User: The target is a TetR family transcriptional regulator from Microlunatus endophyticus.

Target sequence: MEQARREQITDAAVQVLSRDGFSGTSLASIATQIGVSKGVIGYHFGSKSEVLEEVVRRILDNATAFMTAQMGHATSYTDALRTYITTNIAYLDQNRDEALALVEVLVNARTAPEAGAVFAASHQDALTSLEQLLGQGQQAGEFAEFSPRTVAVIIRASIDTVTNRLQTEPDLDVAGFGEELITLVTRMIKS

Starting binder: MIKKIKKRLEKKYDKLKEKVKKAEGGGASEEELRALRVLLAIYQFILNIISSAASDDDDDDDDD

All structures and binding effects here are computed, not measured.

The first candidate is R37P/V38F, in the binder's second helix. R37 grazes target Y77, and V38 rests against target S76 and Y77. Is it likely to strengthen binding?

Expert: No, it probably weakens it, and no reliable bound arrangement emerges. Proline may disrupt the helix and phenylalanine may crowd the site, but their effects cannot be separated.

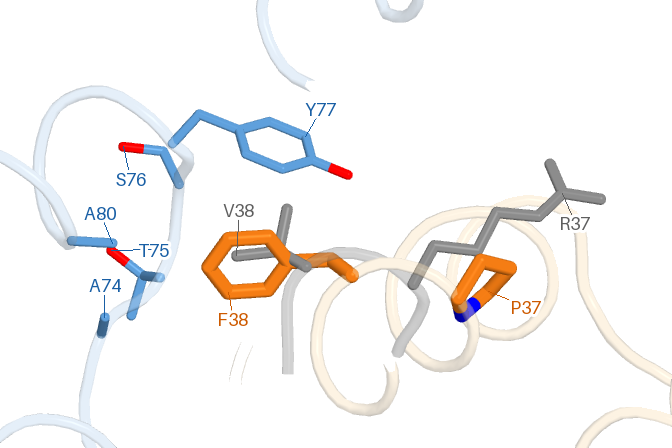
R37P/V38F near target S76 and Y77, with old side chains gray, new ones orange and target residues blue. Each close-up shows one of several predicted models, with close polar atoms joined by dashes; a bond that most other predictions lack is treated as absent in the text.

User: Binder A41 lies against target Y77. Is A41D predicted to enhance binding?

Expert: Yes, and it becomes the working design. Aspartate packs against and hydrogen-bonds to target Y77 and Q136. Pairing these polar groups, which alanine cannot do, plausibly outweighs a lost hydrogen bond from binder Q44 to target Q132.

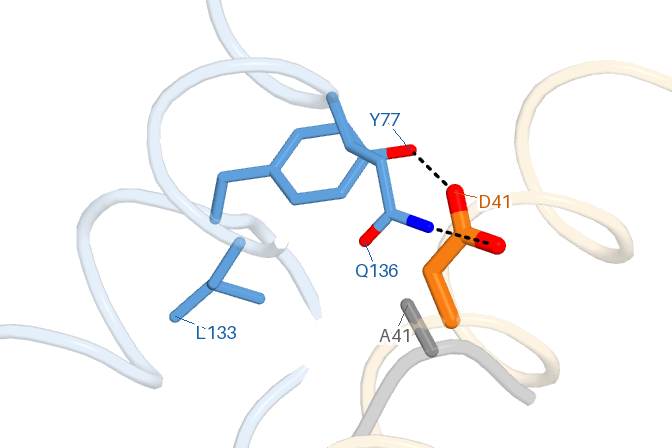
A41D with target Y77, L133 and Q136.

User: Binder F45 sits among target M71, Y84, S129, L130 and L133. Is predicted binding stronger or weaker with F45S?

Expert: Much weaker, with no dependable placement of the binder. Small, polar serine presumably leaves this largely hydrophobic pocket empty.

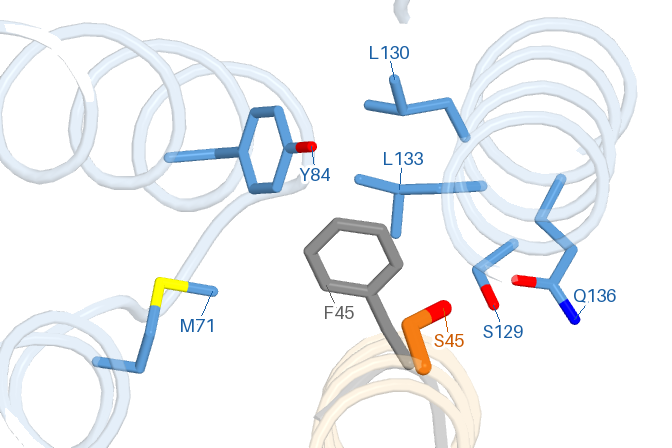
F45S laid onto the earlier design's pose, with target M71, Y84, L130 and L133.

User: Binder L39 touches target T75. Can I order L39A without expecting to lose binding?

Expert: Yes, predicted binding holds about steady. Alanine makes no lasting target contact, and binder I42 also leaves T75, suggesting that this edge contributes little. The working design keeps L39.

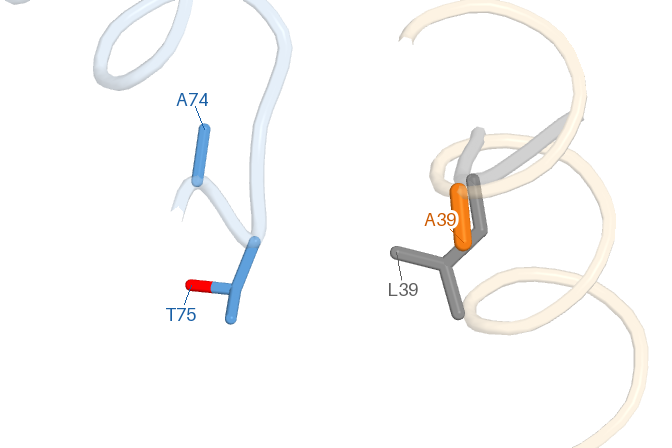
L39A beside target A74 and T75.

User: Binder R37 only brushes target Y77. Does R37A move predicted binding up, down or flat?

Expert: Down, so R37 stays. Alanine brushes Y77 too, and binder L9 gains contact with target T68, so the contacts do not explain the drop.

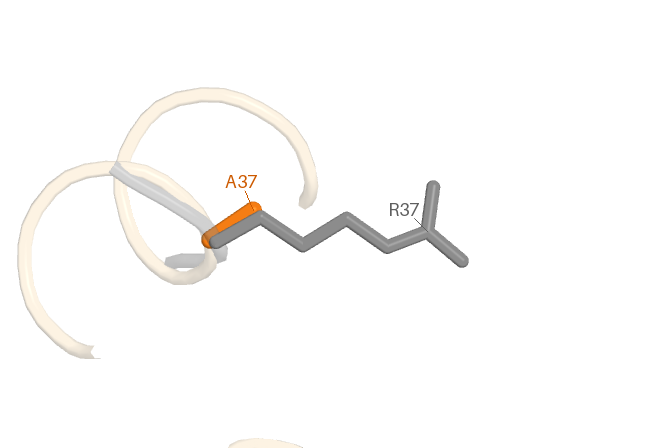
R37A, with no target residue close enough to draw.

User: Binder I50 makes glancing contact with target T64 and T68. Is I50V likely to strengthen binding?

Expert: Yes, likely, and the working design now carries A41D/I50V. Valine touches both threonines just as lightly, while binder L9, in the first helix, reaches T68. The smaller side chain may let the helices settle against the target.

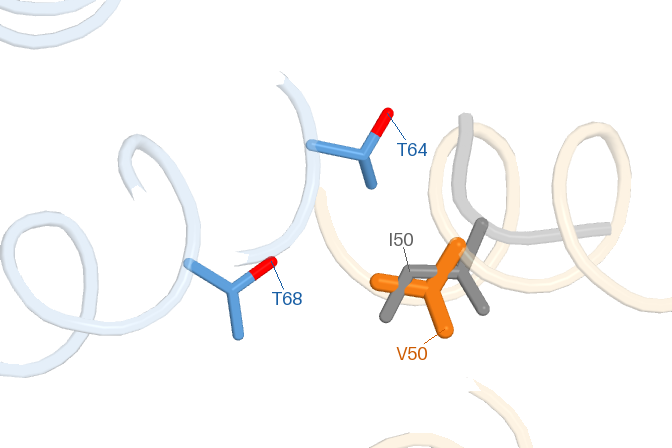
I50V beside target T64 and T68.

User: Does V50L, replacing that lightly touching valine, enhance predicted binding?

Expert: No, it reduces it. Leucine packs against target T64, but binder L9 loses target T68 and binder I42 loses target T75. Extra bulk here seems to cost contacts elsewhere.

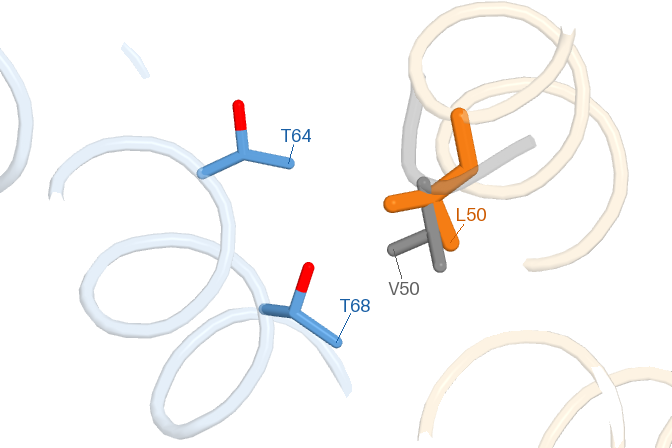
V50L beside target T64 and T68.

User: Binder I2, in the first helix, rests on target D61 and T64, while V50 skims target T64 and T68. Should I expect stronger or weaker binding from I2L/V50Q?

Expert: Far weaker. Leucine adds target A65, and glutamine packs on T64 and hydrogen-bonds to T68. However, binder I5 loses A65, and binder S52 stops packing on target D125. The helices may sit less well, though neither edit can be singled out.

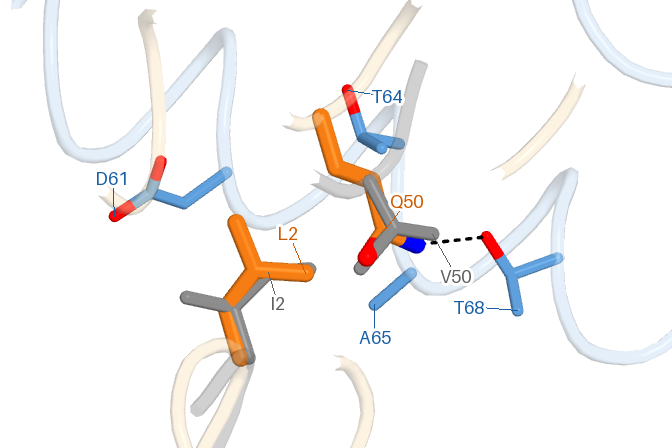
I2L/V50Q with target D61, T64, A65 and T68.

User: Binder F45 fills its pocket, and N48 scarcely reaches target S129 and Q132. Can I order F45V/N48D without worrying about binding?

Expert: No, binding likely drops sharply, and the modelled complex is unreliable. Valine probably underfills the pocket, as serine would, but N48D may contribute too.

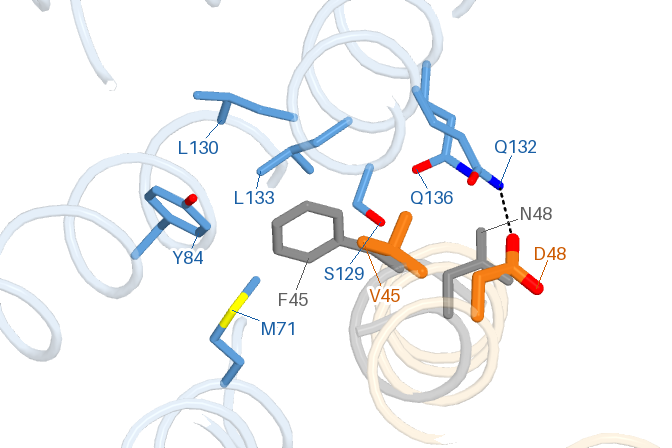
F45V/N48D with target M71, Y84, S129, Q132 and L133.

User: Binder A53 packs against target T64, and binder D56 grazes target R57. Up, down or flat for predicted binding with A53R/D56I?

Expert: Up, and both join the working design. Arginine forms a salt bridge with target D61, hydrogen-bonds to target S122 and the R57 backbone, and lies along target L60 and T64. Isoleucine packs on target A121 and S122, and its backbone hydrogen-bonds to R57. Binder D60 also gains a salt bridge with R57. Charge pairing and wider packing could both help, so the credit stays with the pair.

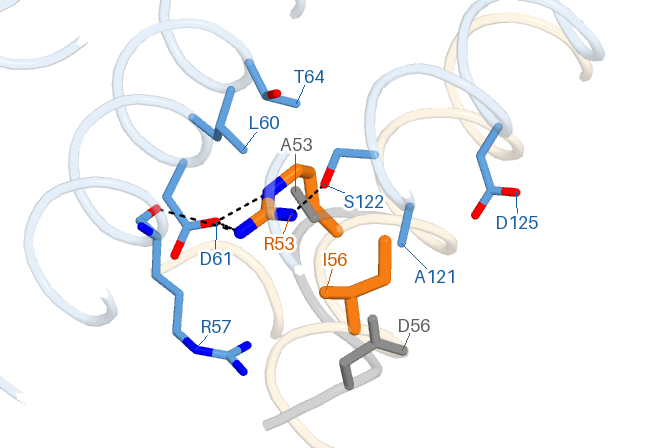
A53R/D56I with target R57, L60, D61, T64, A121 and S122.

User: Binder I2 contacts target D61 and T64. Is I2L alone likely to strengthen binding?

Expert: No, it probably weakens it. Leucine again adds target A65, but binder R53 loses its bonds to target D61 and R57, hydrogen-bonding to T64 instead, and binder I56 leaves target A121. The changed shape seems to disturb that neighboring network.

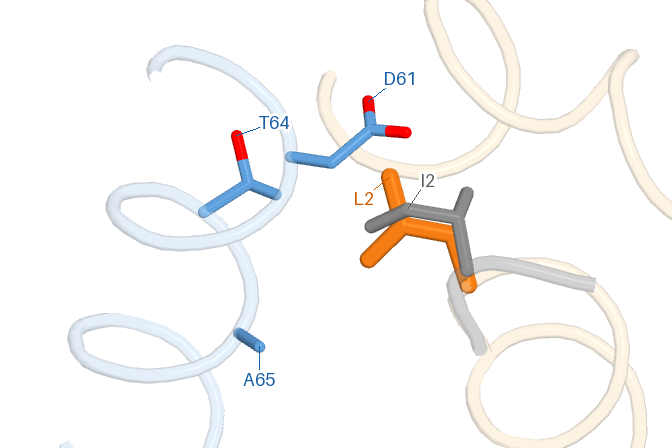
I2L with target D61, T64 and A65.

User: Binder N48 skims target S129 and Q132, and binder R53 links target R57, D61 and S122. Is N48H/R53Y expected to enhance binding?

Expert: No, predicted binding falls steeply. Histidine packs on target D125 and T128 and hydrogen-bonds to S129. Tyrosine hydrogen-bonds to target T64 and the L60 and D61 backbone, but cannot form the salt bridge. Binder M1 and I56 also lose contacts. The missing charge is a plausible cause, although histidine may share the blame.

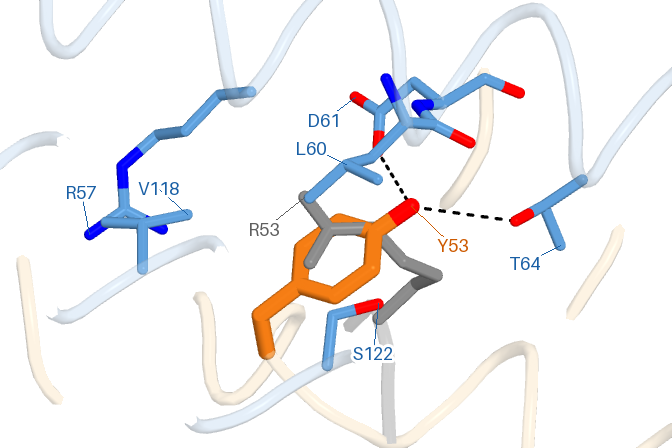
R53Y with target R57, L60, D61, T64 and S122.

User: Binder Q44 hardly touches target Q132. Binder D57 forms a salt bridge with target R57 but lies near the like-charged target D61. Is Q44K/D57L predicted to bind stronger or weaker?

Expert: Weaker. Both new side chains make only faint contact, and target R57 loses its salt bridges to binder D57 and D60. That may cost more than relieving the repulsion gains, though lysine's share is unknown.

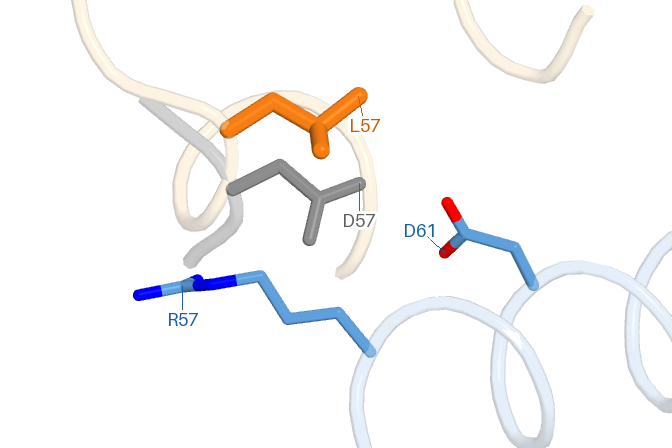
D57L beside target R57 and D61.

User: Binder I46 packs on target T68 and M71, and binder D57 pairs with target R57. Can I order I46D/D57E without expecting a loss?

Expert: No, binding likely drops. Aspartate keeps the same neighbors but puts a charge against nonpolar M71. Glutamate loses the salt bridge while staying near target D61, and binder I5 and L9 leave T68. Either edit could be responsible.

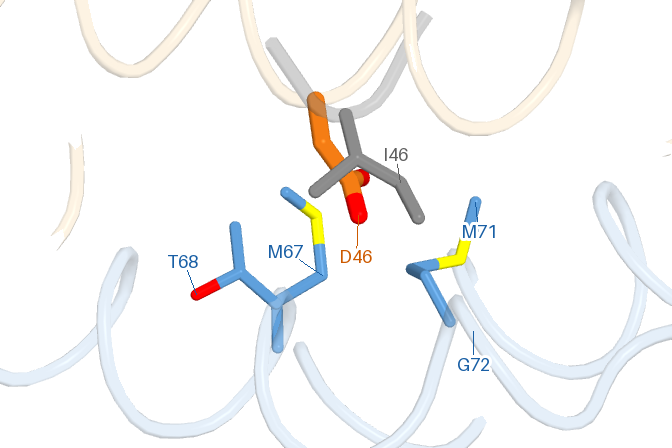
I46D with target M67, T68, M71 and G72.

User: Binder V38 lies on target S76 and Y77, and F45 occupies its pocket. Does V38K/F45T send predicted binding up, down or flat?

Expert: Far down, with no trustworthy bound position. Threonine is probably too small and polar for the pocket, and lysine on a packing surface may add to the loss.

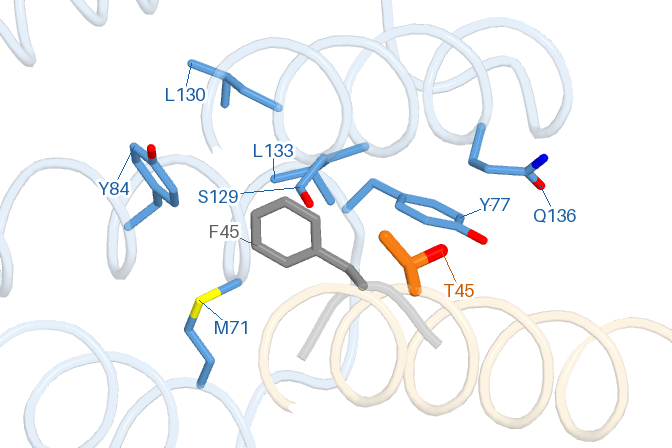
F45T with target M71, Y84, L130 and L133.

User: Is F45M, a hydrophobic replacement in that same pocket, likely to strengthen binding?

Expert: No, it probably weakens it greatly. Methionine still contacts target M71, Y84, S129 and L133 but misses L130. Binder I5 and L9 also lose target T68. Hydrophobicity alone appears insufficient, and the broad, rigid ring may be what seats the binder.

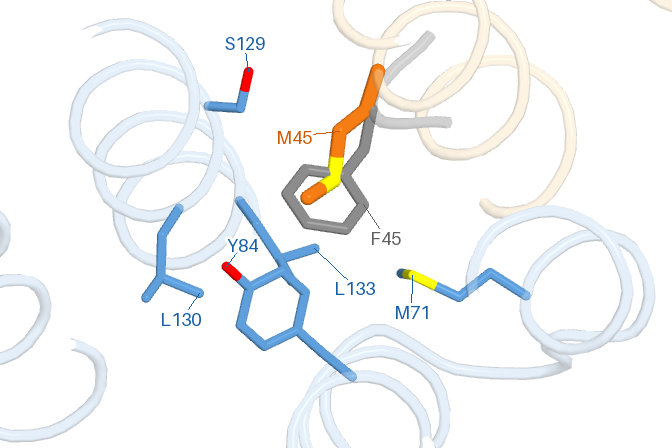
F45M with target M71, Y84, S129, L130 and L133.

User: Binder D63, in the tail loop, has no lasting target contact. Does D63N enhance predicted binding?

Expert: No, it is essentially unaltered. Asparagine also stays clear of the target. Binder D60 loses its salt bridge with target R57, which suggests that this pairing is dispensable. The working design keeps D63.

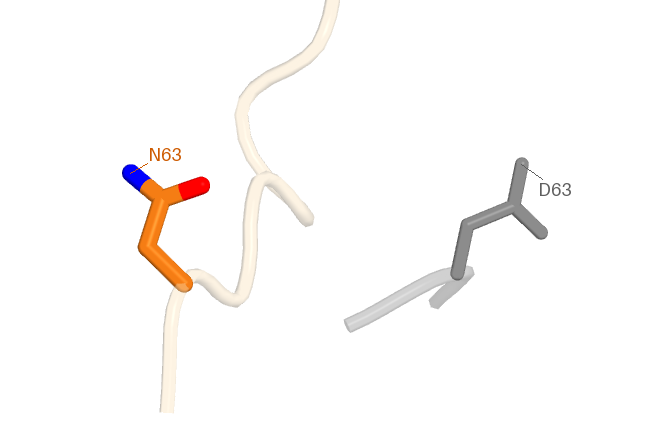
D63N with the old binder laid onto the new pose and no target residue close enough to draw.

User: Which design comes out best, and what does this target want?

Expert: The best carries A41D/I50V/A53R/D56I. It is predicted to bind far better than the start, with a confidently modelled interface.

Final binder: MIKKIKKRLEKKYDKLKEKVKKAEGGGASEEELRALRVLLDIYQFILNIVSSRASIDDDDDDDD

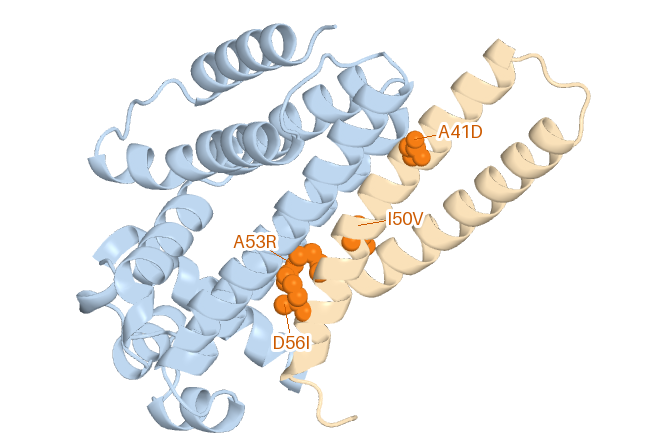
The whole final complex, with the target pale blue, the binder pale orange and side chains changed from the start as orange spheres.

The predictions favor an interface centered on binder F45, whose ring fills the pocket of target M71, Y84, S129, L130 and L133. Every candidate replacing it fares far worse. Nonpolar binder V38, I42, I46 and I49 surround it, while the first helix covers target D61, T64, A65 and T68. Isoleucine is favored over leucine at binder position 2, and compact valine over larger side chains at 50.

Polar partners are favored at either end. Binder D41 hydrogen-bonds to target Y77 and Q136, and binder R53 pairs with target D61, accompanied by binder I56 against target A121 and S122. Binder D57, opposite target R57, also looks worth keeping, although the evidence for positions 53, 56 and 57 comes from paired edits.

The predictions argue against shrinking F45, enlarging V50, removing R37 and, less certainly, putting a charge at binder position 46. Binder positions 39 and 63 tolerate the edits tried. Extra contacts at an edited residue are no guarantee of better predicted binding, especially when its neighbors lose theirs.